The target is a ChrR-like cupin domain-containing protein from unclassified Armatimonadota.

Target sequence, possibly a single domain: MDDSATAMELWDFSEQAWSPSPTEAPGCFSKHFRRADGFKVVLVRLDAGAEYPAFVVPNGADYYVVDGRASLNGTVLSAGSYARVPSGGTAHARSDAGCVVLCLYPPAGYRHLRGGTQ

Starting nanobody, numbered sequentially along the chain: QVQLVESGGGSVQAGGSLRLSCAASGKTQGIFYMGWFRQAPGKEREGVAALDTADDTTYYADSVKGRFTVSLDNAKNTVYLQMNSLKPEDTALYYCAAKLNDFDDTLRVRYYNYWGQGTQVTVSA

Folding the sequences together gives this model.
């Protein structure tokens, strides 16, 4: 495969195993891909009733609900919904029925607020 | 989807050296970190060393700093662990592992997604 700047980057999340989220919150799982330009692509699964503790996105983040329903910062989003948290904002997600959300983070990613684990 | 095969284990007297190798194959473009872990009999698996595949930054457990060096040969998709000044306490089954995430604790077992079968290192007094 060519290594030029125009080459497509391809990643199949269906072949990657879910990892428990670093917060260790029950029912929170993720899959990750690091793009060559430093952006991180994260697929997050919240099982029914799960809550992802709040975190800061220094350079913002984009979210797209792939499946189910998610509450992001108090707003309920169904599959097909797109949301952006601006630079310096906070993201806090939960899901009563479960969901899968695609997340895109620029370099510097995110920082967990209180209760994050290392 | 990622396969890891360790080699280079063996027996050595205290003060000696060994070099472990880990060949990675499969869908390796998704790997953020390559790590080395070890498990001594009756102990929990613990992190030894890790390397960020993007910039070759290295991380070490305090117990091995200055004695062990992790390195990567991108052309061969192979990570190495050079172990010098070996001590009996280094006796363990050593595992290569691949981390497909950027979680901060680079030596935390639960953050690693794929594991090799392990290679035994035995250090005699």
């Amino acid at each position: 495969m060519d290594d030029s700047a125009t080459a497509m980057e391809l990643w199949d999340f269906s072949e990657q195993a879910w990892s428990p989220s670093p917060t260790e919150a029950p029912g929170c799982f993720s899959k990750h891909f690091r793009r060559a330009d430093g952006f991180k692509v994260v697929l997050v699964r919240l099982d029914a009733g799960a809550e992802y503790p709040a975190f800061v996105v220094p350079n913002g983040a984009d979210y797209y609900v792939v499946d189910g329903r998610a509450s992001l910062n108090g707003t309920v989003l169904s599959a097909g919904s797109y949301a952006r948290v601006p630079s310096g904002g906070t993201a806090h997600a939960r899901s009563d029925a479960g969901c899968v959300v695609l997340c895109l983070y620029p370099p510097a990613g995110y920082r967990h607020l209180r209760g994050g684990t290392q | 989807q990622v396969q890891l095969v360790e080699s280079g284990g063996g027996s050595v007297q205290a003060g000696g050296s060994l070099r472990l190798s880990c060949a990675a194959s499969g869908k390796t473009q998704g790997i953020f970190y390559m790590g080395w872990f070890r498990q001594a009999p009756g102990k929990e698996r613990e992190g030894v060393a890790a390397l960020d595949t993007a910039d070759d930054t290295t991380y070490y457990a305090d117990s091995v700093k200055g004695r062990f060096t992790v390195s990567l040969d991108n052309a061969k998709n192979t990570v190495y662990l050079q172990m010098n000044s070996l001590k009996p306490e280094d006796t363990a089954l050593y595992y290569c592992a691949a981390k497909l995430n950027d979680f901060d604790d680079t030596l935390r077992v639960r953050y690693y997604n794929y594991w090799g079968q392990g290679t035994q290192v035995t250090v005699s007094a």

All structures and replacement effects here are computed predictions, not measurements.

## Variant 1: A54Q, N101H, R110L

The binder receives A54Q in CDR2, with N101H and R110L in CDR3. The starting design has no reliable placement on the target, so the old residues have no assignable partners. Predicted binding is weaker, and the start remains the running best. The variant is not reliably placed either, leaving no contacts to explain the decline.

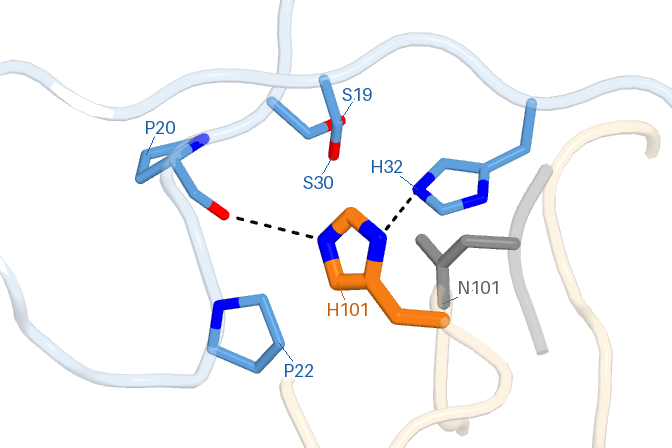
N101H near the target's Pro22 and His32, with the old side chain gray, the new one orange and target residues blue. Dashes in these pictures mark polar contacts in a single prediction; the text goes by what most predictions agree on, which may be fewer bonds.

## Variant 2: G30F

G30F adds an aromatic ring in CDR1, where the binder's Gly30 has no side chain or established contact. The replacement is expected to help, and the variant becomes the running best. A credible pose emerges, with Phe30 against the target's Trp11, Glu15 and Gln16. The ring probably anchors the loop by burying surface that glycine cannot cover.

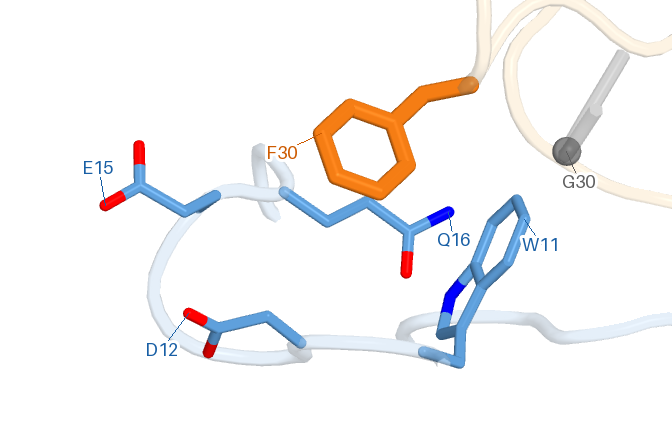
G30F with the target's Trp11, Asp12, Glu15 and Gln16.

## Variant 3: N101K, D102G, Y111T

All of these replacements fall in CDR3. The binder's Asn101 rests on the target's His32, Asp102 forms a salt bridge with target Lys40, and Tyr111 lies against target Pro22. The calculation strongly disfavors the combination, which is discarded. No dependable pose survives. Trading an acid for a base near Lys40 could be costly, as could losing the ring on Pro22, but the effects cannot be separated.

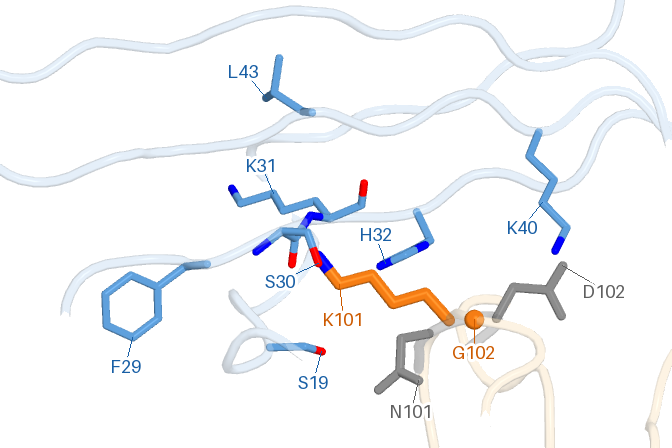
D102G and N101K laid onto the earlier pose, near the target's His32 and Lys40.

## Variant 4: K27H

K27H alters the CDR1 lysine that packs and forms a salt bridge with the target's Glu15. Predicted binding is much weaker, so the running best stands. The binder no longer settles convincingly on the target. Histidine is shorter and mostly neutral, which suggests that this particular design leans on the charge pair.

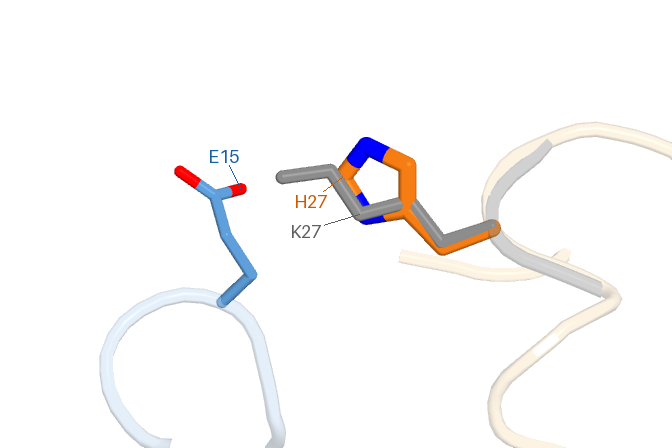
K27H laid onto the earlier pose, beside the target's Glu15.

## Variant 5: Q29R, F103S, Y111F

In CDR1, the binder's Gln29 only grazes the target's Trp11. In CDR3, Phe103 covers target Ser21, Pro22 and His32, and Tyr111 also meets Pro22. Together the replacements are expected to help greatly, and all enter the running best.

Arg29 lies on the target's Trp11 and hydrogen-bonds to the backbone of its Leu10, while Ser103 and Phe111 both touch Pro22. The binder's Phe30 also reaches target Phe33, and Asn101 reaches Pro22. Arginine's length and a less bulky CDR3 may allow closer seating, though no single replacement can be credited.

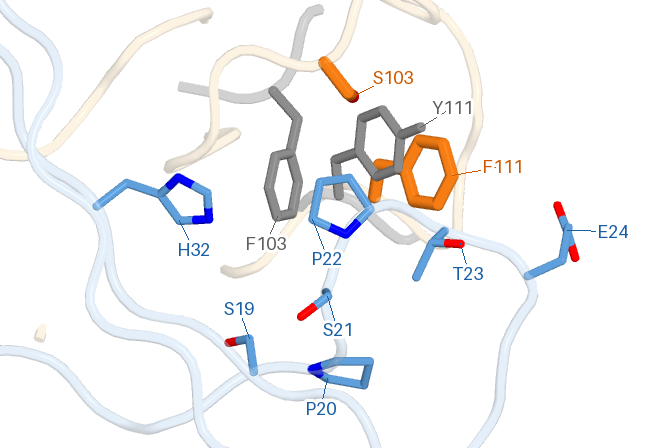
F103S and Y111F around the target's Ser21, Pro22 and His32.

## Variant 6: F32Y

F32Y adds a hydroxyl to the binder's Phe32, a CDR1 residue that lies along the target's His32, Phe33 and Arg34 and hydrogen-bonds to Arg34 through its own backbone. This is strongly disfavored by the calculation and is not kept. Tyr32 retains the packing and hydrogen-bonds to the target backbone at Phe33 and Arg34, but the binder's Phe30 loses Phe33. The hydroxyl may disturb CDR1's fit, although the contacts hardly explain so large a drop.

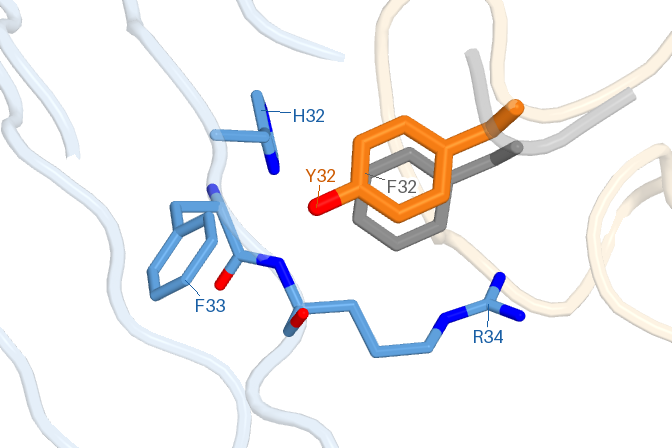
F32Y against the target's His32, Phe33 and Arg34.

## Variant 7: K27G, N101D, Y114G

The binder's Lys27 pairs with the target's Glu15, Asn101 sits on target Pro22 and His32, and Tyr114 at the end of CDR3 brushes target Ala17. With all three replaced, predicted binding is far weaker and the running best is unchanged. The pose shifts, and none of the new residues keeps a stable contact. The binder's Phe30 and Phe32 both leave target Phe33, and Phe30 also leaves Glu15. The glycines may loosen the loops, or the new charge may fit poorly.

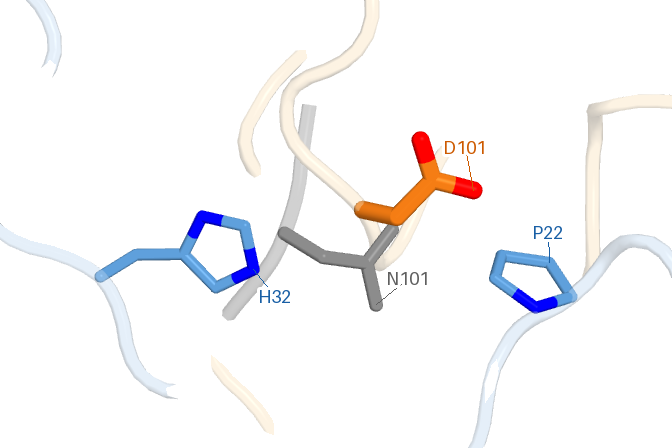
N101D near the target's Pro22 and His32.

## Variant 8: K27S, F32I, R108Y

This variant replaces the binder's Lys27, partner of target Glu15, and Phe32, which spans target His32 to Arg34. In CDR3 it replaces Arg108, which forms a salt bridge with target Glu24. The calculation favors the set, making it the running best.

The binder shifts, with Ser27 making no lasting contact, Ile32 just reaching target Arg34, and Tyr108 hydrogen-bonding to Glu24. Binder Asp102 gains a salt bridge to Arg34, plus packing and a backbone hydrogen bond with His32. These gains seem to outweigh losses such as binder Arg29 on Trp11 and Phe30 on Phe33. Arg29 pairs with Glu15 in this pose, which may explain why Lys27 is now dispensable.

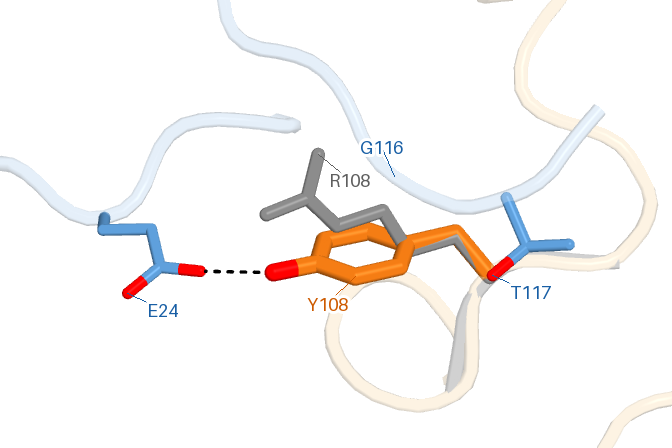
R108Y near the target's Glu24, with the old binder laid onto the new pose.

## Variant 9: D102L

The binder's Asp102 forms salt bridges with the target's Arg34 and Lys40, and both packs on and makes backbone hydrogen bonds to His32 and Lys40. D102L is expected to hurt and is dropped. Leucine touches the same residues in a shifted pose but cannot pair with their charges, the likely cost. The binder's Ser103 and Asp104 also lose hold of target Tyr110, and new contacts elsewhere do not compensate.

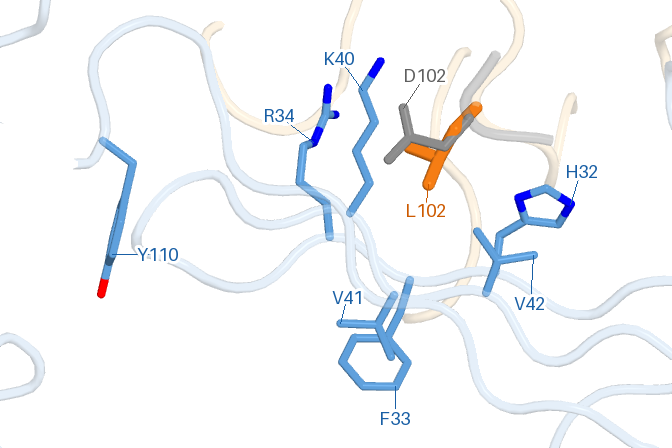
D102L among the target's His32, Arg34 and Lys40.

## Variant 10: R29Y

R29Y puts an aromatic residue in place of the CDR1 arginine paired with the target's Glu15. Predicted binding becomes much weaker, and Arg29 stays. The variant has no trustworthy pose. Tyrosine probably lacks the charge and flexible reach that suit the area around target Trp11 and Glu15.

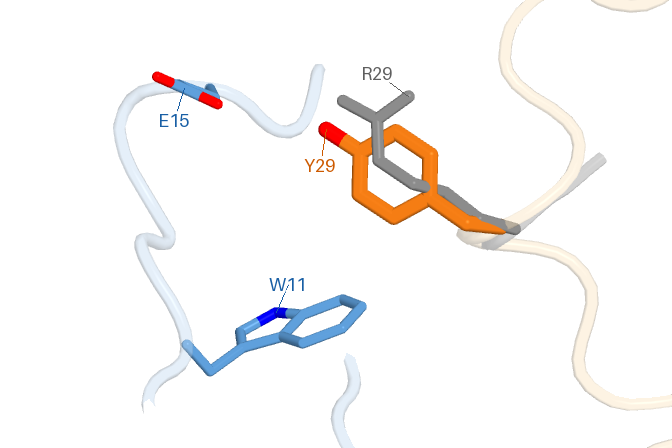
R29Y near the target's Trp11 and Glu15.

## Variant 11: D52N, D56G, F111Y

In CDR2, the binder's Asp52 forms a salt bridge with target Arg34, while Asp56 has no consistent partner. Phe111 in CDR3 packs against the target's Pro22, Thr23 and His112. The replacements are expected to hurt badly, so none is retained. The binder's placement becomes uncertain. Neutralizing Asp52 is a plausible cause, but the added hydroxyl at 111 or the flexible glycine could contribute.

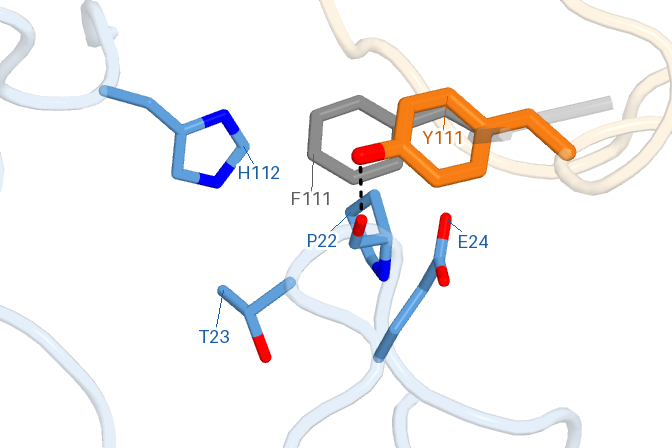
F111Y near the target's Pro22, Thr23, Glu24 and His112.

## Variant 12: D52Y, D104T, R110N

Each replaced binder residue holds a salt bridge: Asp52 to target Arg34, Asp104 to target Lys40, and Arg110 to target Glu24. Asp104 also shares a backbone hydrogen bond with the target's Tyr110. The calculation heavily disfavors this variant, and the running best carries on. No clear pose remains, probably because neutral side chains remove charge pairing at several sites at once.

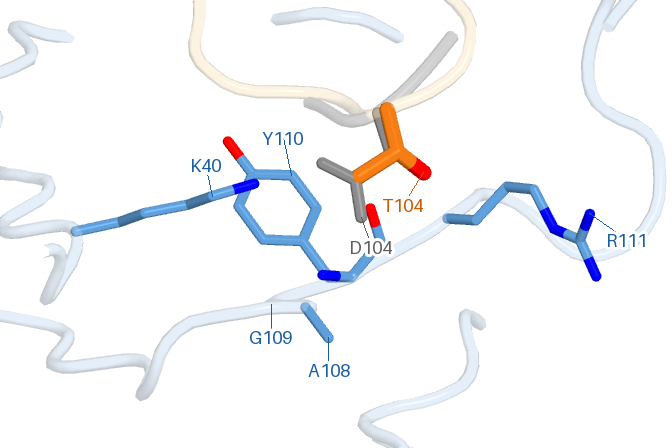
D104T laid onto the earlier pose, near the target's Lys40 and Tyr110.

## Variant 13: D52E, L107V, Y108R

D52E lengthens the binder acid paired with target Arg34. In CDR3, Leu107 skims the target's Gln118 and Tyr108 hydrogen-bonds to its Glu24. Predicted binding is far weaker, and the set is left behind. No reliable pose is found, even though the acid at 52 is preserved and arginine could complement Glu24. Geometry may matter as well as charge, but the responsible replacement is unknown.

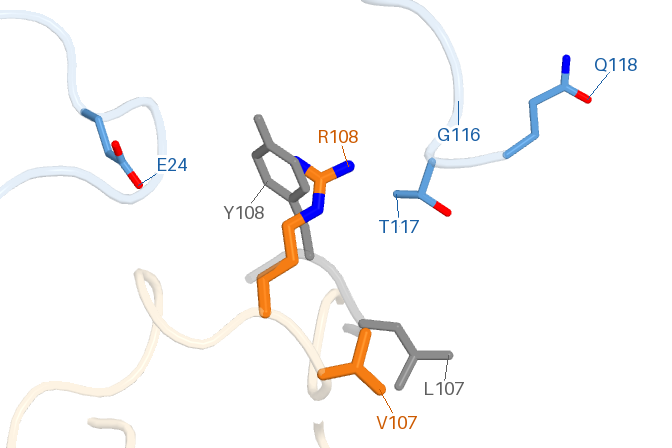
Y108R and L107V near the target's Glu24 and Gln118.

## Variant 14: D104R, Y108F, F111P

These CDR3 replacements affect the binder's Asp104, which holds target Lys40 and Tyr110, along with Tyr108 at target Glu24 and Phe111 on target Pro22, Thr23 and His112. The variant is disfavored by the calculation and not adopted. Arg104 scarcely meets Lys40, Phe108 has no stable partner, and Pro111 only brushes Glu24. Like charges, a missing hydroxyl and lost aromatic packing could each play a part.

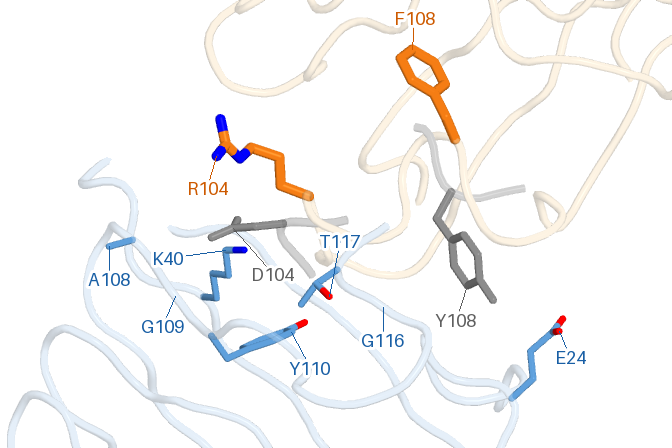
D104R and Y108F near the target's Glu24, Lys40 and Tyr110.

## Variant 15: N101V

The binder's Asn101 nestles against the target's Pro22 and His32. N101V is expected to hurt, so asparagine stays. Valine keeps both contacts, yet binder Asp104 loses its salt bridge to Lys40, and both Ser103 and Asp104 lose hydrogen bonds to target Tyr110. Despite some gains elsewhere, this suggests that asparagine helps shape CDR3, consistent with the declines in the other variants that replace it.

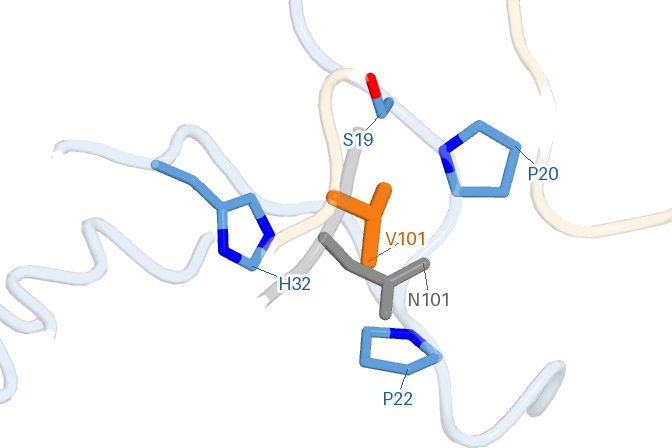
N101V beside the target's Pro22 and His32.

## Variant 16: F30W

F30W enlarges the CDR1 ring that now rests on the target's Trp11 and Gln16. Predicted binding is stronger, and this becomes the running best. Trp30 keeps those partners and adds target Asp12, Phe13, Glu15, His32 and Phe33. Binder Ile32 gains Phe33, while Arg29 gives up Glu15 to return to Trp11 and the Leu10 backbone. The larger indole probably fills this site more completely, outweighing some lost CDR3 contact with target Tyr110.

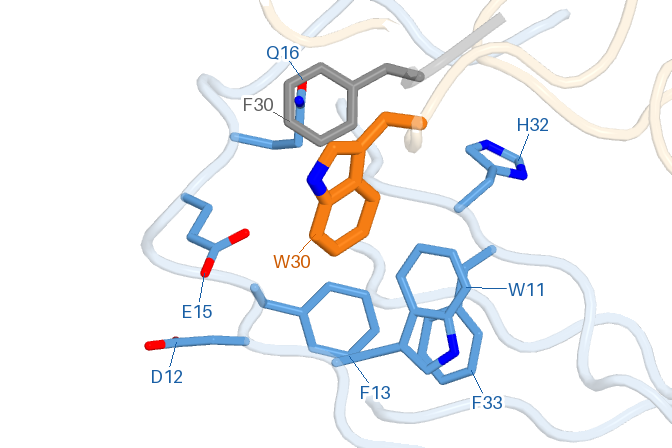
F30W among the target's Trp11, Phe13, Gln16, His32 and Phe33.

## Variant 17: D102Q

D102Q puts a neutral amide in place of the binder aspartate that bridges target Arg34 and Lys40 and touches His32. The calculation disfavors it, and Asp102 is retained. Glutamine still packs on His32 and Lys40 and hydrogen-bonds to the target's Phe33 backbone, but the salt bridges disappear. As with leucine, the missing negative charge is the likely reason.

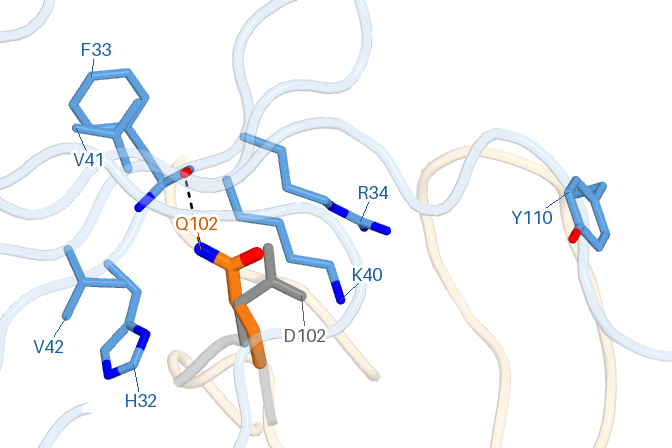
D102Q near the target's His32, Phe33, Arg34 and Lys40.

## The final design and what the target wants

The overall best is variant 16, carrying K27S, Q29R, G30W, F32I, F103S, R108Y and Y111F. It has a confidently modelled interface and much stronger predicted binding than the start.

Final sequence: QVQLVESGGGSVQAGGSLRLSCAASGSTRWIIYMGWFRQAPGKEREGVAALDTADDTTYYADSVKGRFTVSLDNAKNTVYLQMNSLKPEDTALYYCAAKLNDSDDTLYVRFYNYWGQGTQVTVSA

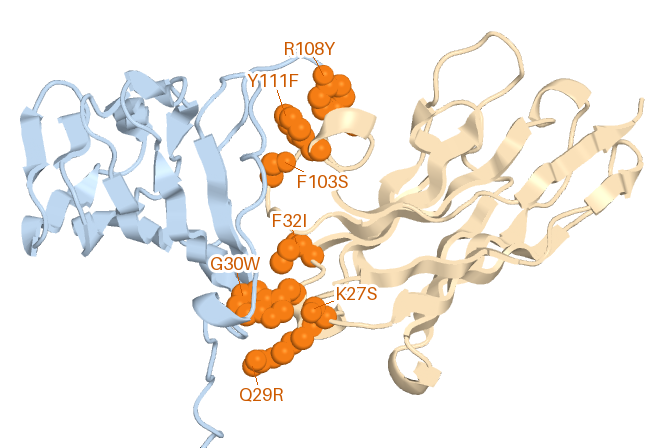
The final complex, with the target pale blue, the binder pale orange and side chains that differ from the start as orange spheres.

The predictions favor a large aromatic at binder position 30, with tryptophan the best tried, facing the target's Trp11, Phe13 and Phe33. Beside it they favor arginine at 29 and a nonpolar side chain at 32. The target's Arg34 and Lys40 call for acids, most clearly binder Asp102. Support for Asp52 and Asp104 comes only from combined replacements, as does support for Tyr108 and Arg110 at target Glu24. Around target Pro22, the favored design uses Asn101, a small Ser103 and Phe111.

The calculations argue against neutralizing Asp102, replacing Asn101, or placing tyrosine at 29 or 32. They also caution against judging a contact in isolation: added hydrogen bonds can accompany weaker predicted binding, and a salt bridge that seems necessary in one pose can be spared in another.